# A Nanobody Against Staphylococcal Type I 3-Dehydroquinate Dehydratase

The surface this nanobody covers on type I 3-dehydroquinate dehydratase from Staphylococcus is made mostly of loops, bordered by helices and strands. It is a polar patch, mixing acidic groups and exposed backbone with a few aromatic and aliphatic side chains.

Target sequence: QYQDSIDIIELRIDQWLNFDEASLAKIAKDIYKLNLNKKLLVTYRTKIQGGEGQLANDKYLNVLEKIISLDYVDMIDIEYEEGVPIEKYQTLIESAHSENIEVVLSQHNFKKTPKLEVLKRLYYKMHQLEPDYLKVAVMPHDKQDVLNLLNAMSETADTVSQQVVGIAMSKLGLISRTAQGLFGG

Starting nanobody: DVQLVESGGGSVQAGGSLRLSCAASGKTSGIRAMGWFRQAPGKEREGVAAGIVGRPRTYYADSVKGRFTVSLDNAENTVYLQMNSLKPEDTALYYCAALGGRIGNYLAPSEYDYWGQGTQVTVSS

Computed backbone of the complex, before any changes:
């Protein structure tokens, strides 16, 4: 239902020249004071997943923990990588949820679009960590890649309670972004 | 396992104010958000205002923004709706609701788990 959706403002803090916790807290409070009736999503996008953030591993996770401690943040993006121990995600997501902060669990593939069965397994693994949103972004090379993403999204949405988001990057992906509405750019 | 009891409804002339309250009891520790909804005769139930437990963030329907204020008292498990500058179109049965799951639309009635019995608000012209 289009009119019942609450819009999201995303702050990409990996793009900031002088990022620090105090600056984020101030900006989040200033956005709150604008009373825009929107959720504030804070994202530190690492370089590995297509952003400008140089922090990785435990330093990246430590930044996320600091964001969770802030009063005026409504949502946080947590990047999923299969090589990271499951317990680290479980701890971080549980911490966010104890503060009633929504979690976007995300993974970005800038090289290709995995096959349909691989995409479905990826969404399911992410679902098991109990985030609020399952976001997968891929690079399509043809129209079939876009259809594979859309099929994976549709099948996943039929079986899980989370909101399923899929982004097919580049001009080939316009149909997936218009069909979703939440995170397409 | 959560009970919600509304109070504060009544009749008031246009331009007036009312304050609704809703006390939650039972297994309240799992409540993540509380909200106010309303239903006028012949219309669908619609979201009015909602707050997130433990967070300052609130949400409002466009029709009430600037006139209504929702607030939560976490210590008393109570949500309030301060209604100012009331209009005849605000006349409705107002429901308190509580949400235990995690969802993205705090103003959608279909996403709420627990409901009160409703309290009537009537605004005369």

All structures here are computed, and every statement about binding is a prediction from a modelled interface, not a measurement. Residues are numbered sequentially along each chain, without an antibody numbering scheme. Each design applies one or two swaps to the incumbent, the best design so far, which at first is the starting nanobody.

## N105Y

The binder's Asn105, in CDR3, rests against the target's Asp4 and hydrogen-bonds to its backbone. With tyrosine here, the design is predicted to bind far worse than the incumbent. No reliable binding geometry emerges, so the new contacts are unknown. A bulky ring may be unable to replace a compact amide beside the backbone.

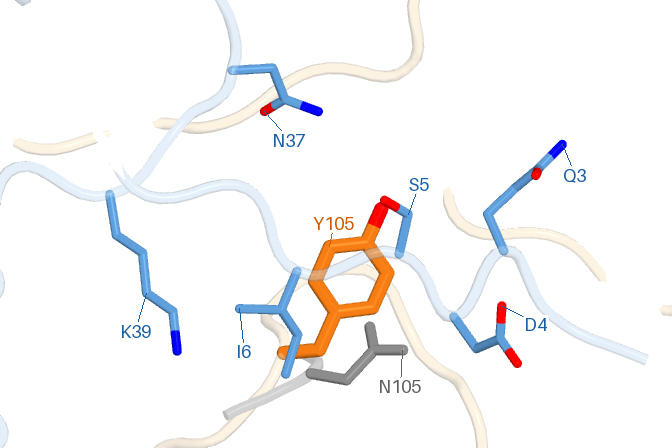
N105Y near the target's Asp4, Ser5 and Ile6, with the old side chain gray, the new one orange and target residues blue. Only one of the repeated predictions is pictured each time, with dashes for its possible hydrogen bonds; a bond that most other predictions lack is treated as absent in the text.

## Y59I

Tyr59, in the binder's CDR2, lies against the target's Ile6, Asn37 and Lys39. For the Y59I design, predicted binding deteriorates sharply, and the model cannot place the nanobody with assurance. Isoleucine is hydrophobic but short and branched, and probably cannot span the surface that the flat ring covers.

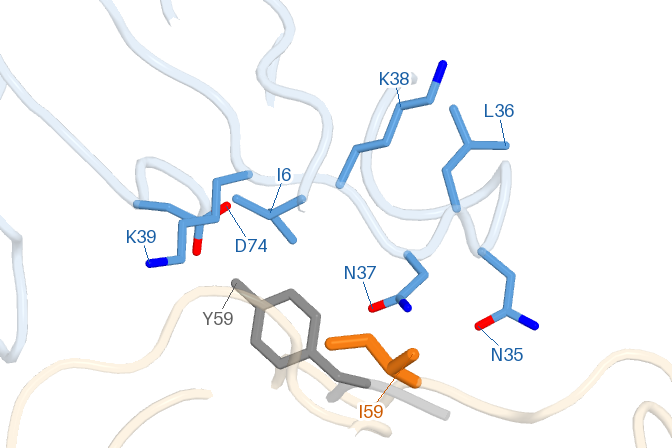
Y59I with the target's Ile6, Asn37 and Lys39.

## I52L

The binder's Ile52, in CDR2, only grazes the target's Asn100. According to the prediction, the leucine design binds far worse than the incumbent, with no dependable placement. So faint a contact does not explain this, though moving the side-chain branch might disturb the loop's shape.

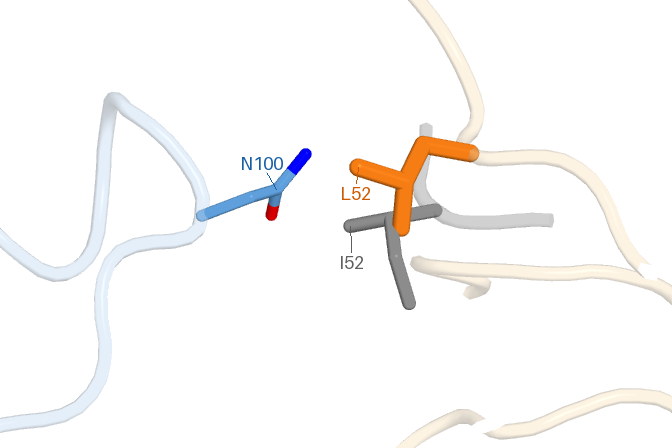
I52L beside the target's Asn100.

## R57G

Arg57, in the binder's CDR2, leans on the target's Tyr32, forms a salt bridge with Asp74 and hydrogen-bonds to the Tyr72 backbone. The glycine design is expected to bind far more weakly, and no convincing complex is found. Glycine removes both the charge and the long packing surface, and may also loosen the loop.

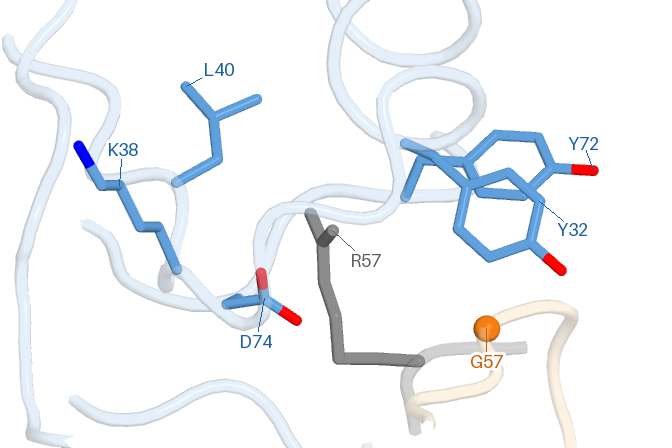
R57G with the target's Tyr32, Tyr72 and Asp74.

## P56W and Y59D

In CDR2, the binder's Pro56 sits against the target's Asp71 and Tyr72, its backbone hydrogen-bonded to Tyr32. The binder's Tyr59 covers the target's Ile6, Asn37 and Lys39. For this pair, modelled binding falls steeply and the docking becomes uncertain. Tryptophan gives up proline's rigidity and aspartate gives up aromatic packing, so either could be responsible.

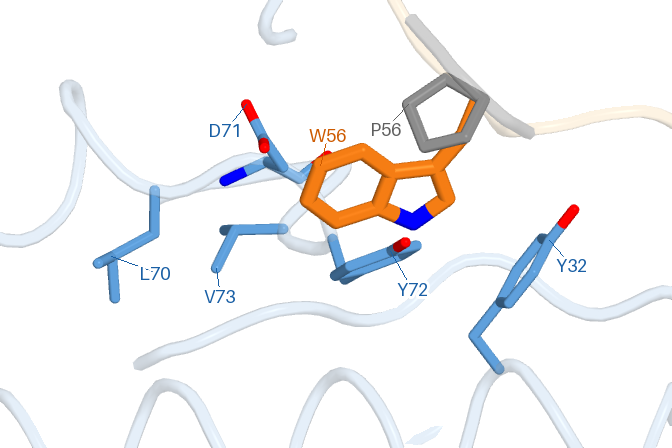
P56W, laid onto the incumbent's pose, near the target's Tyr32, Asp71 and Tyr72.

## T58E and R102Y

The binder's Thr58, in CDR2, brushes the target's Asn37. Its Arg102, in CDR3, contacts and hydrogen-bonds to the target's His97 and forms a salt bridge with Asp132. The prediction puts this design below the incumbent.

The new Glu58 hydrogen-bonds to the target's Tyr32, while the binder's Pro56 loses its bond to that residue. The new Tyr102 lies against the target's Asp132, Ser161 and Gln162, and the binder's Arg55 gains contact with the target's Asn100. These gains may not repay the lost polar bonds, but the two swaps cannot be judged separately.

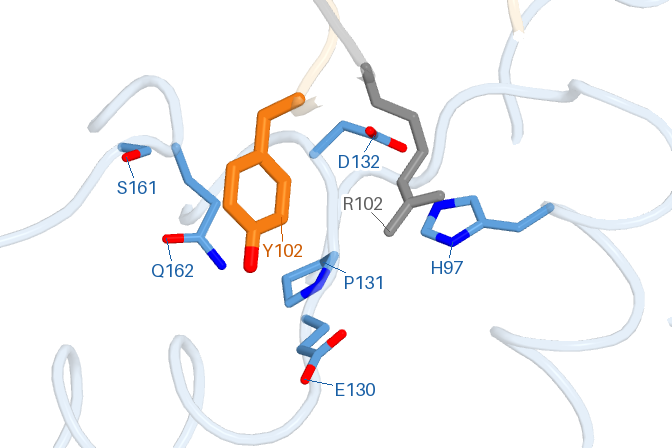
R102Y with the target's His97, Asp132, Ser161 and Gln162.

## T58L and N105K

Leucine replaces the binder's Thr58, at the fringe of the target's Asn37, and lysine replaces the binder's Asn105, bonded to the target's Asp4 backbone. The design is predicted to bind far worse and has no trustworthy pose. Lysine might seem suited to a nearby aspartate, but the original bond is to backbone, where fit may matter more than charge. Leucine could also be to blame.

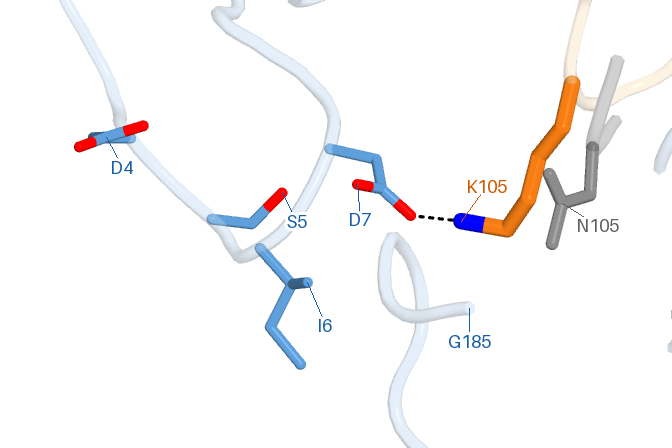
N105K near the target's Asp4, Ser5 and Asp7.

## R57L and I103Q

The binder's Arg57 engages the target's Tyr32, Tyr72 and Asp74, while its Ile103, in CDR3, lightly touches the target's Glu102. With leucine and glutamine in their places, expected binding drops heavily, and the model settles on no clear arrangement. Leucine cannot form the salt bridge, a plausible cause, although glutamine's share is unknown.

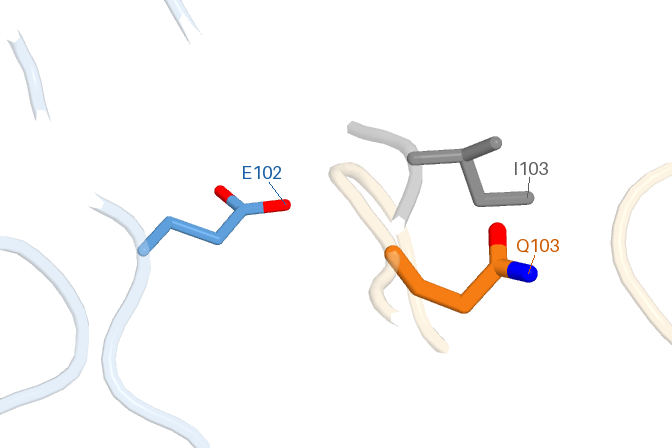
I103Q beside the target's Glu102.

## I52T and R102H

These swaps replace the binder's Ile52, just within reach of the target's Asn100, and its Arg102, which links the target's His97 and Asp132. According to the prediction, the design binds far worse than the incumbent, without a credible placement. Since I52L alone is also very costly, position 52 is a suspect, but histidine's effect is not isolated.

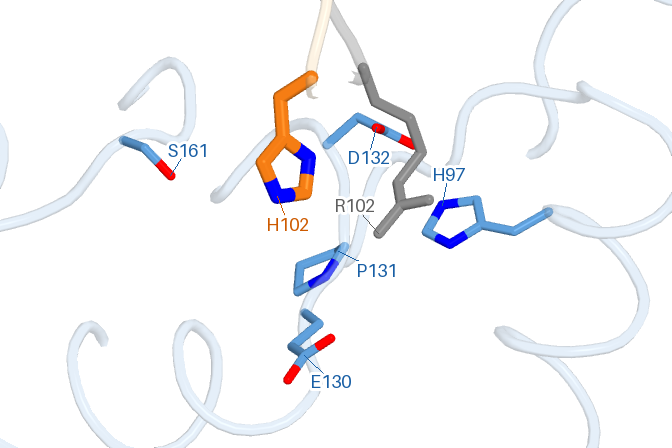
R102H, laid onto the incumbent's pose, near the target's His97 and Asp132.

## R57V and N105R

This design removes the binder's Arg57, partner of the target's Asp74, and puts arginine in place of the binder's Asn105, beside the target's Asp4. It is computed to bind far more weakly, and its position on the target is unresolved. A positive charge on another loop probably cannot substitute for a well-placed salt bridge, and the long side chain at 105 may carry its own cost.

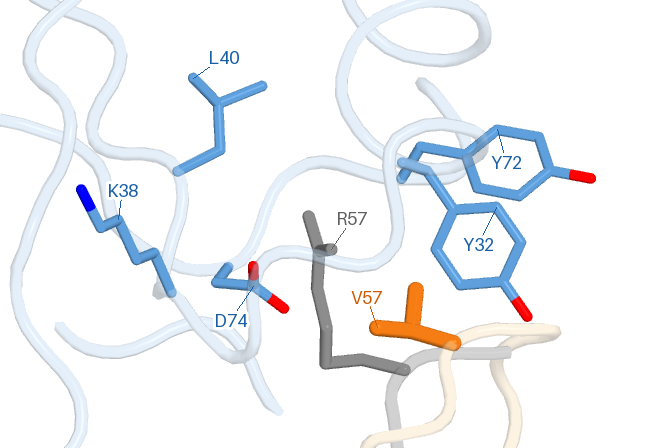
R57V with the target's Tyr32, Tyr72 and Asp74.

## I31Q and R102N

The binder's Ile31, in CDR1, has no steady contact with the target, while its Arg102 bonds to the target's His97 and Asp132. For this pair, predicted binding improves, and the design becomes the incumbent with both swaps carried forward.

The new Gln31 skims the target's Asn100, and the new Asn102 hydrogen-bonds to the target's Ser161. The binder's Arg55 adds contact with the target's Asn100 and a bond to the Glu99 backbone, while the binder's Lys65 shifts from the target's Asn35 to Asn37. The salt bridge at 102 thus appears dispensable. Small polar groups may let the loops seat better, though neither swap can take the credit alone.

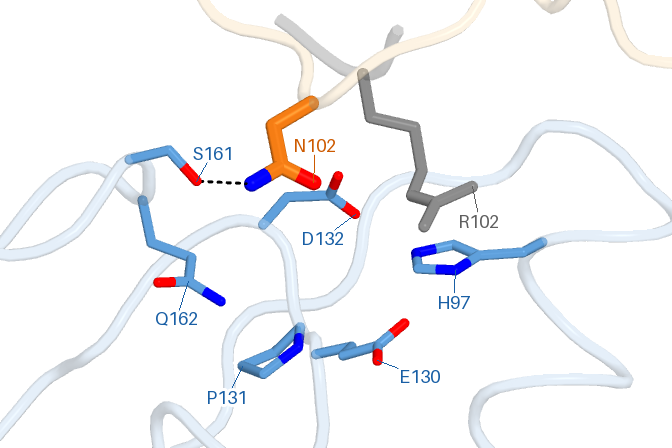
R102N with the target's His97, Asp132 and Ser161.

## V53R and R55K

In CDR2, the backbone of the binder's Val53 bonds to the target's Asn100. The binder's Arg55 hydrogen-bonds to the backbone of the target's Leu70, Asp71, Val73 and Glu99, forms a salt bridge with Glu99, and nestles against Asp71, Asn100 and Ile101.

The prediction places this design far below the incumbent, with no reliable complex. Lysine keeps the charge but lacks arginine's broad array of hydrogen-bond donors, which probably matters among backbone carbonyls. Arginine at 53 may also crowd the loop.

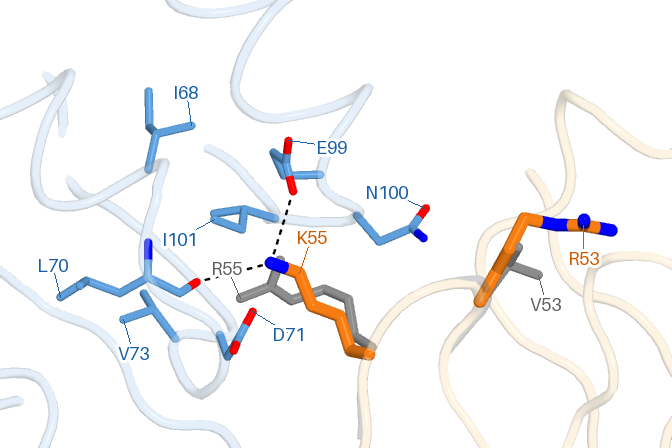
R55K and V53R near the target's Leu70, Asp71, Val73, Glu99 and Asn100.

## I103F

In the incumbent, the binder's Ile103 rests against the target's Glu102. The phenylalanine design is predicted to bind better and becomes the incumbent.

The ring keeps that contact and extends to the target's His97 and Asp132. The binder's Lys65 regains its bond to the target's Asn35 backbone and leaves Asn37, while the binder's Tyr59 loses a contact with the target's Lys38. The likely benefit is broader coverage, since a flat ring can lie against even polar side chains.

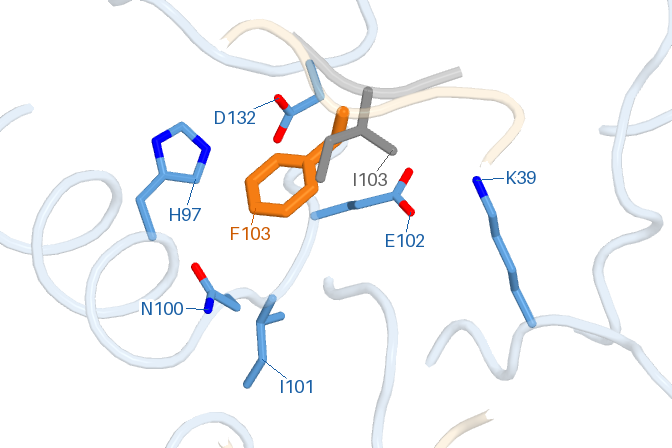
I103F with the target's His97, Glu102 and Asp132.

## R57F and F103L

The binder's Arg57 lies against the target's Tyr32 and pairs with Asp74, while its Phe103 spans the target's His97, Glu102 and Asp132. For these swaps, modelled binding deteriorates severely and no firm pose remains. The design gives up both a salt bridge and the ring at 103, and either loss may matter.

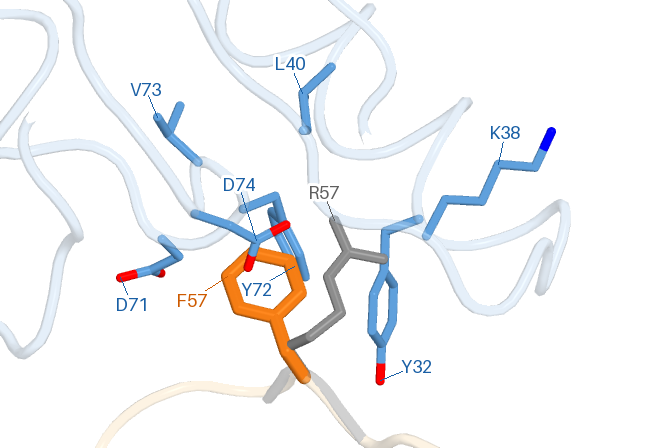
R57F, laid onto the incumbent's pose, near the target's Tyr32 and Asp74.

## Y59K

The binder's Tyr59 still covers the target's Ile6, Asn37 and Lys39. According to the prediction, the lysine design binds far worse than the incumbent and cannot be placed reliably. Repulsion from the target's Lys39 is possible, but loss of the ring better explains why isoleucine also fares badly.

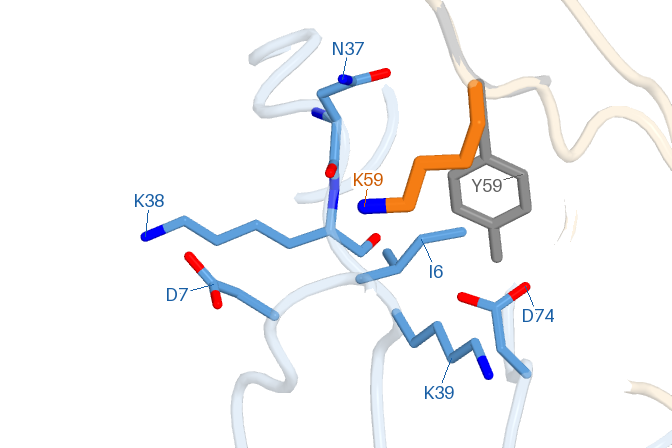
Y59K, laid onto the incumbent's pose, near the target's Ile6, Asn37 and Lys39.

## V53I and R57F

Isoleucine replaces the binder's Val53, whose backbone bonds to the target's Asn100, and phenylalanine replaces the binder's Arg57, between the target's Tyr32 and Asp74. Binding is expected to be far weaker, and the complex is poorly defined. Every replacement tried at 57 forfeits the salt bridge, making it a likely cause, although the extra bulk at 53 is not tested alone.

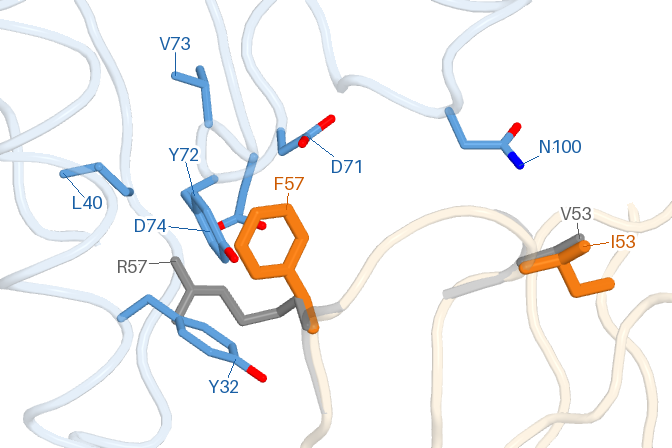
R57F and V53I, laid onto the incumbent's pose, near the target's Tyr32, Asp74 and Asn100.

## R32Y

The binder's Arg32, in CDR1, presses against the target's Asn100. With tyrosine there, predicted binding declines drastically, and no dependable orientation is found. That contact hardly explains so large a change, though a stiff ring might disturb neighbouring loops.

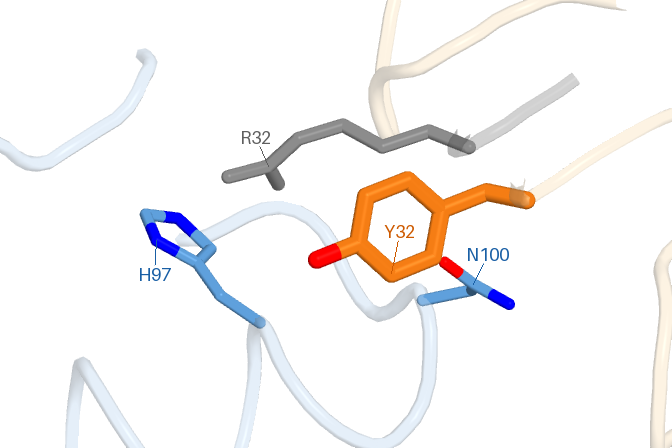
R32Y near the target's His97 and Asn100.

## What the target wants from a binder

The best design carries I31Q, R102N and I103F. It is predicted to bind far better than the starting nanobody, with moderate confidence in its modelled interface.

Final nanobody: DVQLVESGGGSVQAGGSLRLSCAASGKTSGQRAMGWFRQAPGKEREGVAAGIVGRPRTYYADSVKGRFTVSLDNAENTVYLQMNSLKPEDTALYYCAALGGNFGNYLAPSEYDYWGQGTQVTVSS

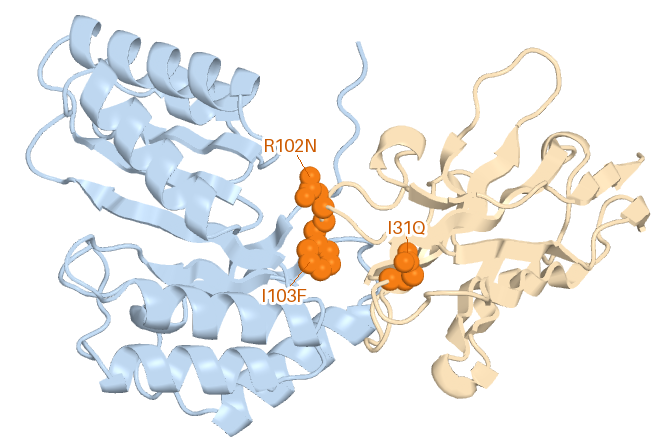
The final complex, with the target pale blue, the binder pale orange and side chains that differ from the start as orange spheres.

The predictions favor a CDR2 that stays intact. Binder position 55 suits arginine, reaching the target's Glu99 and nearby backbone. Position 57 suits arginine paired with the target's Asp74, and position 59 suits tyrosine across the target's Ile6, Asn37 and Lys39. The binder's Arg32 and Ile52 are worth keeping despite their modest contacts, as are Val53 and Pro56, though these last are changed only in pairs.

In CDR3, the predictions favor an aromatic ring at binder position 103, over the target's His97, Glu102 and Asp132, and compact asparagine at 105, beside the target's Asp4. Asparagine at binder position 102 and glutamine at 31 are supported only together. The binder's Tyr60, Lys65, Gly104 and Tyr106 also hydrogen-bond to the target but remain untested.

The swaps to avoid, on these predictions, are those that strip the CDR2 arginines, remove the ring at 59 or enlarge position 105. Even conservative swaps deserve caution, because shape appears to matter here as much as chemical class.